# Nanobody variants against a Corynebacterium DUF4913 protein

The target is a DUF4913 domain-containing protein from Corynebacterium, and the sequence used here may be one domain of it. The site is a mostly helical surface, together with the N-terminal stretch and nearby loop residues.

Target sequence: MSEPQFPTVYEFVDRLILPMYGATGSRIRSVNWSARWWAHPEAVARLDSLWRRYEYLRVNEPATFLETFLRVHADYHMRQLMSESSVFADCRREDEPTLPLPSDPIKKKETR

Starting nanobody (VHH) sequence: QVQLVESGGGVVQPGRSLRLSCAASGFTDDYAYMGWYRQAPGKQRELVASILNLLGLTNYADSVKGRFTISRDNSKNTMYLQMNSLKPEDTAVYYCARYEPGYYRHGGSYTYWGQGTQVTVSS

Computed backbone of the complex, before any changes:
Amino acid sequence: MSEPQFPTVYEFVDRLILPMYGATGSRIRSVNWSARWWAHPEAVARLDSLWRRYEYLRVNEPATFLETFLRVHADYHMRQLMSESSVFADCRREDEPTLPLPSDPIKKKETR
Amino acid sequence: QVQLVESGGGVVQPGRSLRLSCAASGFTDDYAYMGWYRQAPGKQRELVASILNLLGLTNYADSVKGRFTISRDNSKNTMYLQMNSLKPEDTAVYYCARYEPGYYRHGGSYTYWGQGTQVTVSS
């Protein structure tokens, strides 16, 4: 990655994403979000991908990059993270950890 | 008490390899972003490589991509930088750093730095 505007995904999220997708007044309490977003694999994966896309577009499409970034990439992933079906829907009051989907081990056949 | 301690620097010939280590102590979780920075004389400190521990996601400066590999051993709370095909322009003091996210409303992010380890690549 060439010289980024945001050196890490954490600076990218703290300084761009969180301010940009916030809410006014008491509505911030009803947003499906976790203050510990960095502890959730899906959030980290989506936000790291957004950071890399942002930095790419900024260098390669400087005149129009923010519109493309917001419309094509950021709104999609943020809508997913903030939806009623997201892991963050259960985090409105207090963060809840992401639990992996269950997967049973392959069992040996029983002998009779 | 938080500490980051680098080791593994030295003097090597061009084309050789070195492996840097960063031992971390005093941190209570594994979610932090960690990375290697370097500072050559007369230049600003620059990011070399970083790793997001939760998913092992890595990032590299263009100048080291394909030559350097960042990794982490969670059981030892130690981060590594494998530096292959070293060039004279890689000469710098290398620092390990840990970025603490989530403090935007408190004036930004914390970054913890080690003391640095010298890497010198010369004929």

Residues are numbered sequentially along each chain, not by an antibody scheme. The structures and binding outcomes described here all come from computation, and none is measured.

One helical stretch of the target presents Y10 and D14, and another region presents W38, A39, P41, V44, A45, D48 and R52. In the starting model, the nanobody's CDR1 meets target T8, Y10, W38 and A39, while CDR2 lays its leucines along the surface from A39 to D48. CDR3 touches target Y10, D14 and W38, and binder N59, Y60 and D62 hold target M1.

Each round edits the parent, meaning the best design so far, and is compared with it. An edit is carried forward only if it improves on that parent.

## Round 1: P101A

P101A, in CDR3, is predicted to diminish binding. In the parent, the proline rests against target Y10 and W38, whereas the variant cannot be placed reliably on the target. Proline rings sit well against aromatic faces and also stiffen loops, so alanine may give up both advantages. The starting design remains the parent.

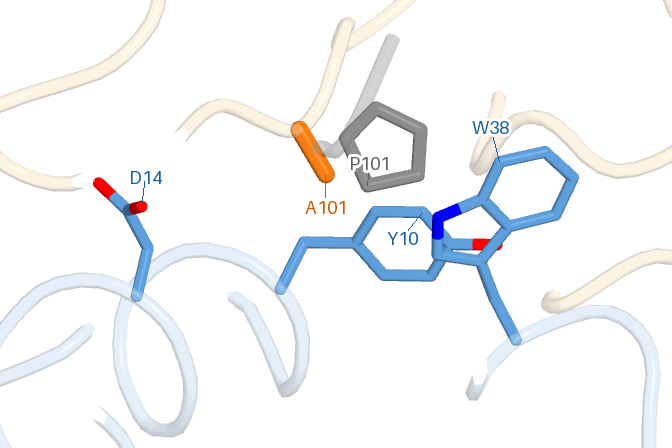
P101A beside target Y10, D14 and W38, with the old side chain in gray, the new one in orange and target residues in blue. Dashes in these pictures mark polar contacts in a single prediction; only those that persist from model to model count as bonds in the text.

## Round 2: L55F

Computed binding goes down with L55F in CDR2. The leucine covers target P41, V44 and A45, a patch of small nonpolar side chains. With phenylalanine there is no trustworthy model of the complex. The ring is also hydrophobic, so its size or shape is the likelier problem.

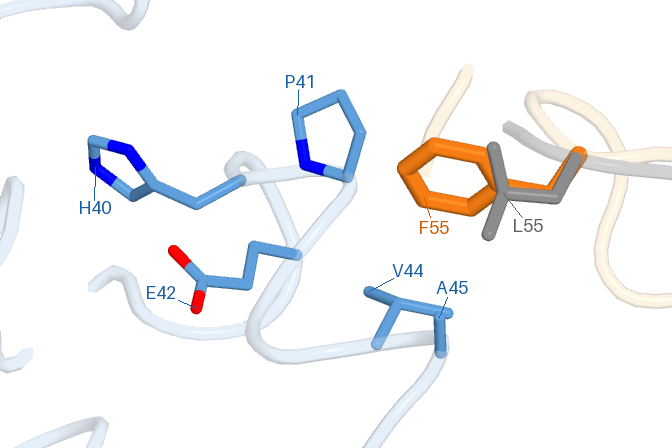
L55F, with the variant laid onto the parent's pose, near target H40, P41, E42, V44 and A45.

## Round 3: Y33A

The CDR1 edit Y33A is predicted to boost binding. Tyrosine lies against target T8 and Y10, while alanine reaches only Y10, and binder Y99 also loses its contact with Y10. These losses do not explain the gain, though the bulky ring may crowd this part of the interface. Y33A is carried forward.

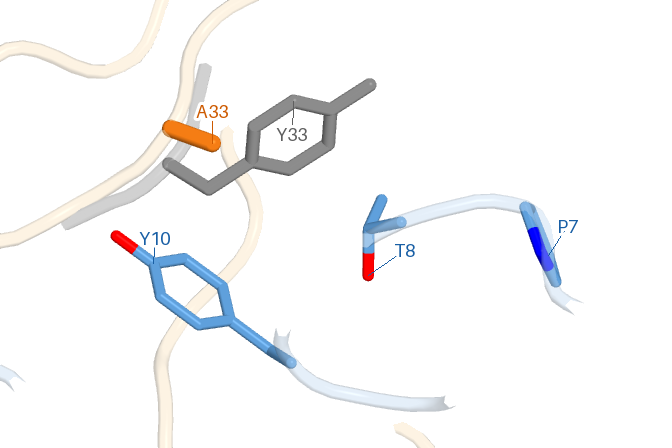
Y33A with target P7, T8 and Y10.

## Round 4: L55F

On the parent that now carries Y33A, L55F is predicted to be harmful. Leucine still sits on target P41, V44 and A45, and the variant's placement is again uncertain. Removing bulk from CDR1 apparently does nothing to accommodate a ring in this part of CDR2, and L55 stays.

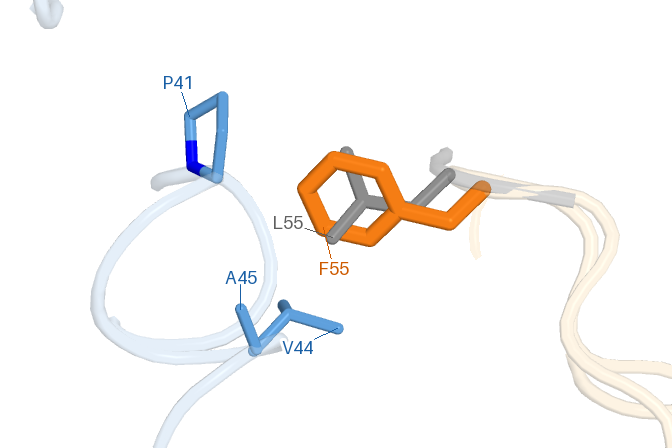
L55F next to target P41, V44 and A45.

## Round 5: A32D

With A32D in CDR1, computed binding goes up. Alanine only grazes target Y10, but the aspartate residue forms a hydrogen bond to it through its own backbone. Binder L52 also picks up contact with target V44, as in the starting model. Because the new bond does not use the carboxylate, aspartate may act by favoring a suitable loop shape. The parent becomes A32D/Y33A.

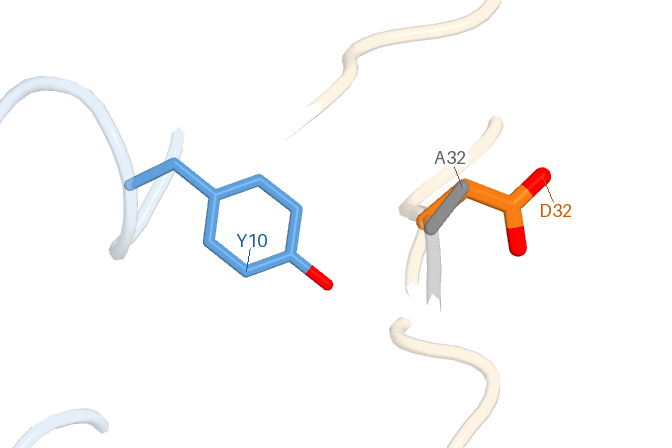
A32D and target Y10.

## Round 6: L52W

L52W, in CDR2, is predicted to diminish binding sharply. The parent's leucine nestles against target V9, Y10 and V44, bridging the two helical parts of the site. The tryptophan variant yields no dependable binding arrangement, which suggests that an indole is too large for this junction.

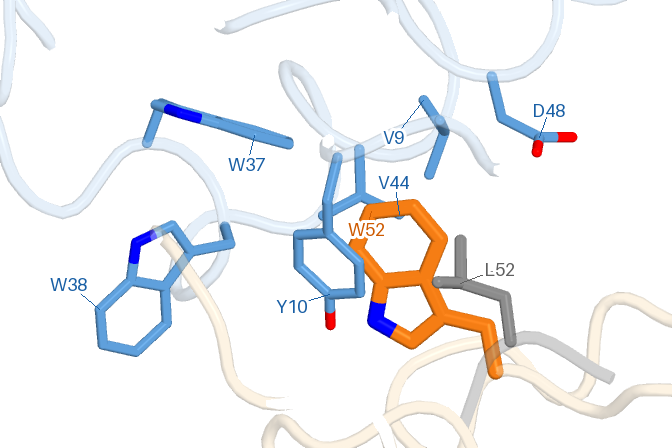
L52W among target V9, Y10, W37, W38, V44 and D48.

## Round 7: P101A

Made on the A32D/Y33A parent, P101A is predicted to be very harmful. Alanine touches target Y10 and W38 just as proline does, and binder Y99 gains contact with Y10. The losses are farther away: binder L47 parts from target P4, L52 from V44, and N59 from M1. One reading is that proline's rigidity helps set how the whole nanobody sits, which would also fit round 1.

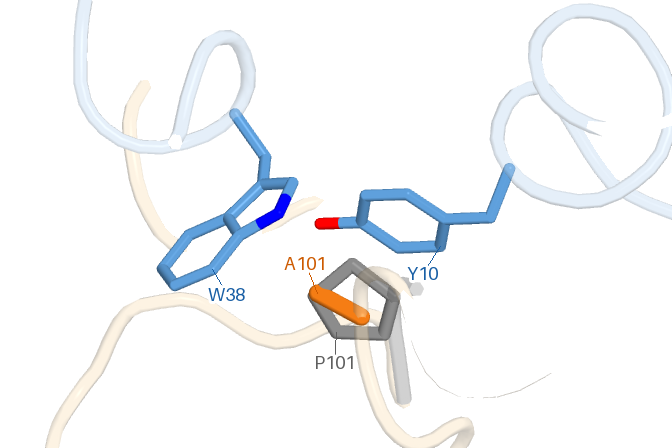
P101A against target Y10 and W38.

## Round 8: L54F

Computed binding goes down steeply when CDR2 takes L54F. Leucine contacts target A39 and V44. Phenylalanine keeps both and adds P41, but binder L52 loses its hold on V44. The ring may win its extra reach by displacing the rest of the loop, so more contact at the edited residue need not mean a better interface.

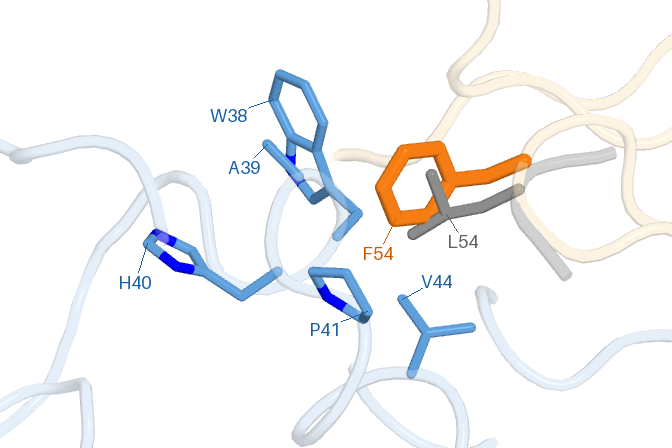
L54F alongside target W38, A39, H40, P41 and V44.

## Round 9: D32P

The CDR1 edit D32P is predicted to diminish binding greatly. The backbone hydrogen bond to target Y10 gives way to a glancing touch. Binder L47, L52 and Y104 lose target P4, V44 and D14 respectively, although L54 gains H40 and Y99 gains Y10. Proline lacks an amide hydrogen and restricts backbone angles, and either property could upset the way this loop meets Y10. D32 is retained.

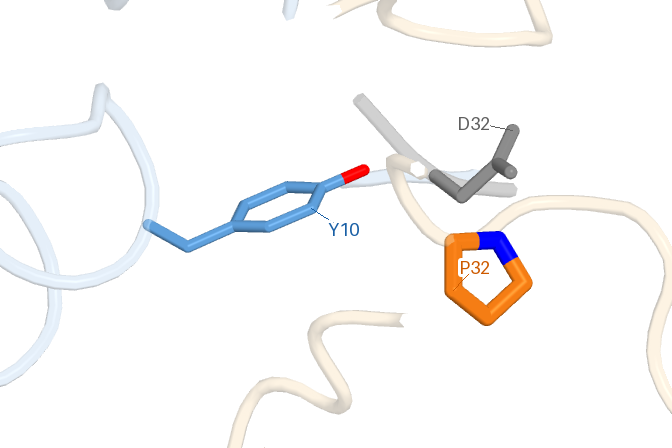
D32P near target Y10.

## Round 10: Y31L

Y31L, also in CDR1, is predicted to be strongly harmful. The tyrosine leans on target W38 and A39, and with leucine the complex is too uncertain to read contacts from. A flat aromatic ring probably suits the neighboring tryptophan better than a shorter, branched side chain does.

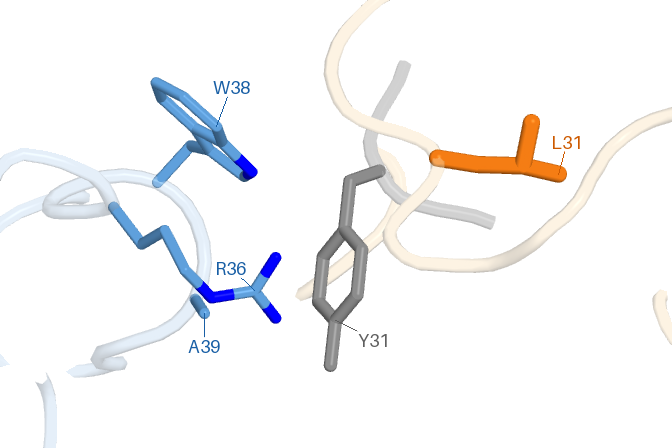
Y31L with target R36, W38 and A39.

## Round 11: L54Y

Putting L54Y into CDR2 sends computed binding far down. Tyrosine keeps the leucine's contact with target A39 but trades V44 for P41. Binder D32 loses its hydrogen bond to target Y10, and binder Y104 leaves D14. Meanwhile binder A33 gains target T8, and Y99 shifts from T8 to Y10 and E11. Together with L54F, this suggests that an aromatic ring here pushes other parts of the interface out of register.

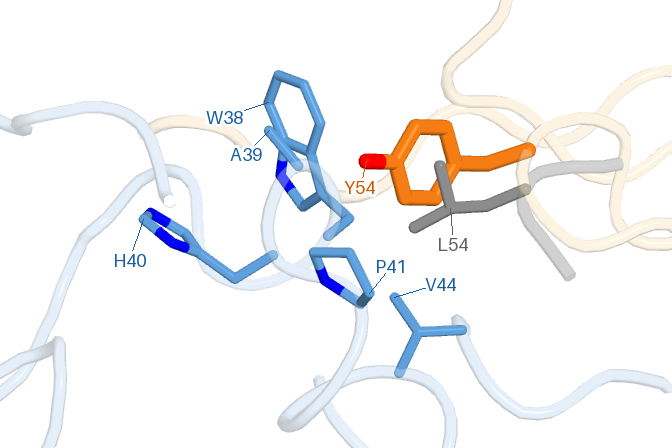
L54Y beside target W38, A39, H40, P41 and V44.

## Round 12: L52F

L52F is predicted to diminish binding severely. This CDR2 leucine touches target V9, Y10 and V44, and phenylalanine leaves the nanobody without a well-defined position. Although smaller than tryptophan, it is still rigid and flat, so the junction seems to prefer a compact aliphatic side chain.

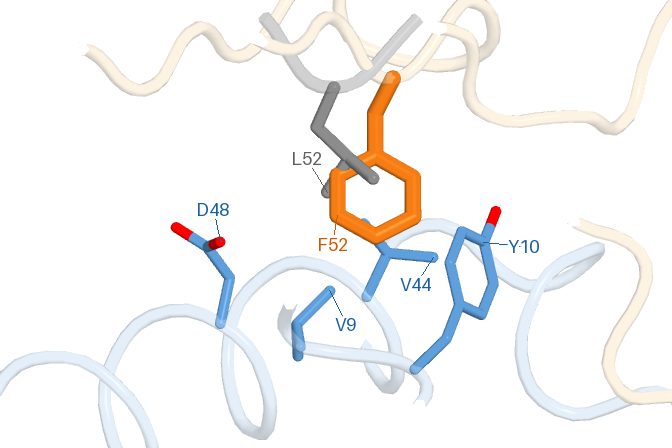
L52F amid target V9, Y10, V44 and D48.

## Round 13: L55V

Computed binding goes down markedly with the CDR2 edit L55V. Where leucine spans target P41, V44 and A45, valine reaches only P41. Binder L54 gains target H40, but binder D32 loses its hydrogen bond to Y10, and L47 and N59 come away from target P4 and M1. Valine looks too short and phenylalanine too bulky, pointing to a narrow size preference at position 55.

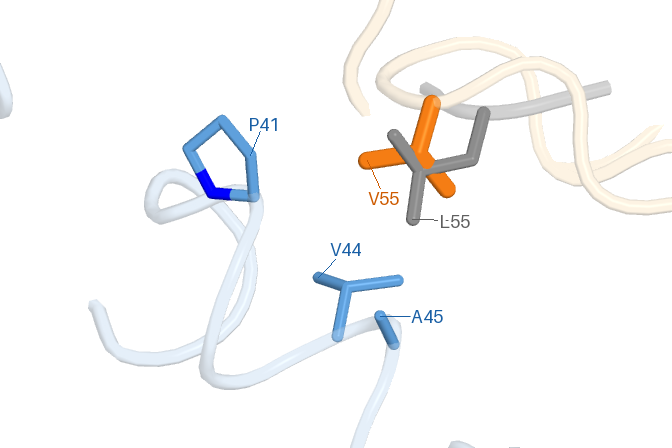
L55V facing target P41, V44 and A45.

## Round 14: L57I

L57I, farther along CDR2, is predicted to be harmful. Both isomers lie against target D48, and the only contact lost is between framework L47 of the binder and target P4. The local contacts do not explain the result, though branching closer to the backbone could alter the loop's geometry. The parent is still A32D/Y33A.

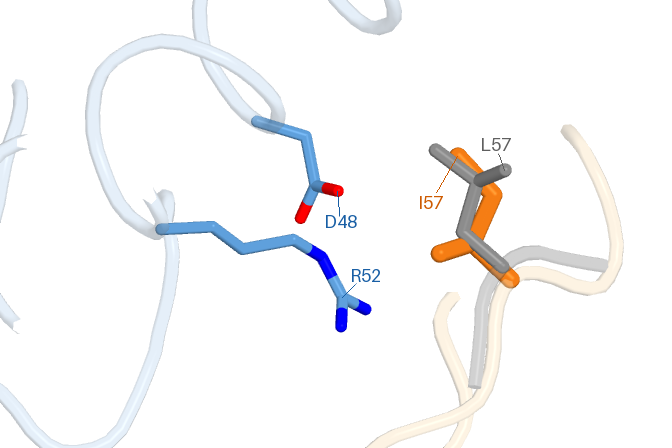
L57I with target D48 and R52.

## Round 15: A33V

A33V, in CDR1, is predicted to boost binding greatly. Valine keeps the alanine's contact with target Y10 and extends to T8. In CDR3, binder R105 now forms a salt bridge with target D14, along with hydrogen bonds involving the backbone of each residue. Binder L52 gives up target V9 and Y10.

Tyrosine at position 33 also reaches T8 and Y10, yet fares worse than alanine, so reach alone is not the explanation. Valine may fill the space without crowding it, letting CDR3 settle onto D14. The edit is carried forward.

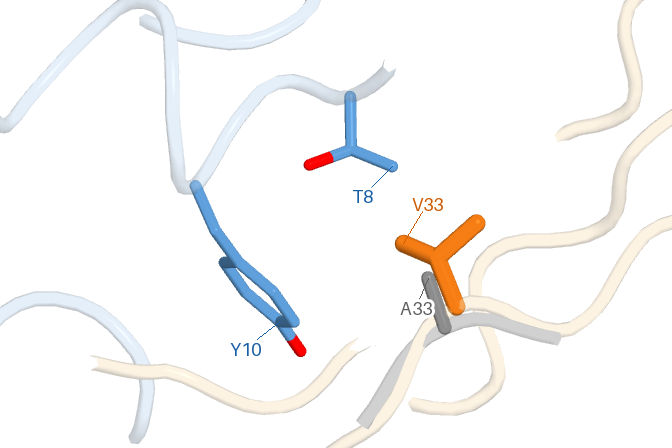
A33V against target T8 and Y10.

## Round 16: Y31V

With Y31V in CDR1, computed binding goes down sharply. The parent's tyrosine covers target W38 and A39, and no convincing complex emerges for the variant. As with Y31L, a smaller aliphatic group seems unable to stand in for the ring, and the edit is dropped.

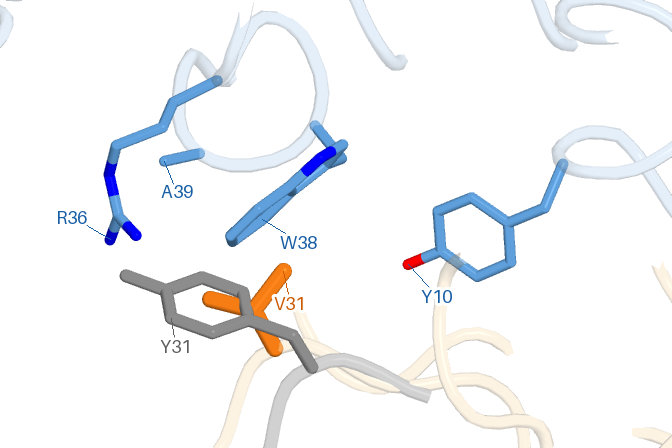
Y31V near target Y10, R36, W38 and A39.

## The final design: A32D/Y33V

The best design of the series is the one from round 15, which differs from the start by A32D/Y33V. Its computed binding is far better than that of the starting nanobody, and its interface is predicted with confidence.

Final sequence: QVQLVESGGGVVQPGRSLRLSCAASGFTDDYDVMGWYRQAPGKQRELVASILNLLGLTNYADSVKGRFTISRDNSKNTMYLQMNSLKPEDTAVYYCARYEPGYYRHGGSYTYWGQGTQVTVSS

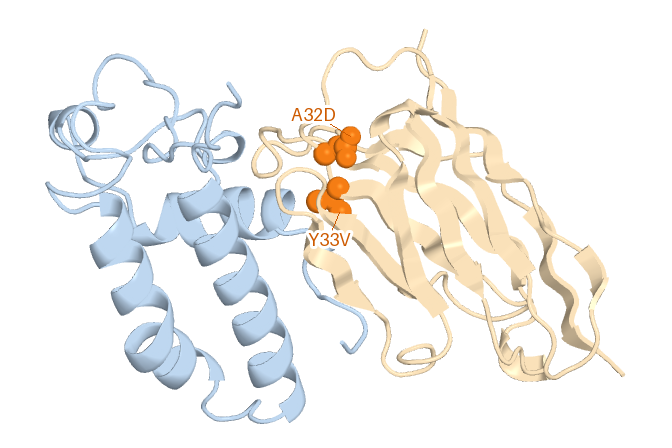
The whole final complex, with the target in pale blue, the binder in pale orange and the A32D/Y33V side chains as orange spheres.

## What this target wants from a binder

Around target T8, Y10, W38 and A39, the predictions favor a close fit of CDR1 and CDR3. On the binder, this means an aromatic Y31 against W38 and A39, an aspartate at 32 whose backbone bonds to Y10, a small branched V33 over T8 and Y10, and a proline at 101 against Y10 and W38.

Along target P41, V44, A45 and D48, they favor leucine at binder positions 52, 54, 55 and 57 over every replacement tried. Shape appears to matter here as much as hydrophobicity.

In the final model, binder Y104 and R105 engage target D14 and R15, with arginine supplying the positive partner for D14, and binder Y99 rests on P7 and T8. Binder L47, N59, Y60 and D62 hold the target's N-terminal stretch, and the backbone of T58 bonds to target R52. None of these positions is edited, so their preferences are untested, as is the effect of the like charges of binder E46 and target E3 lying close together.

The predictions argue against aromatic rings at binder positions 33, 52, 54 and 55, and against leucine or valine at 31, proline at 32, valine at 55, isoleucine at 57 and alanine at 101.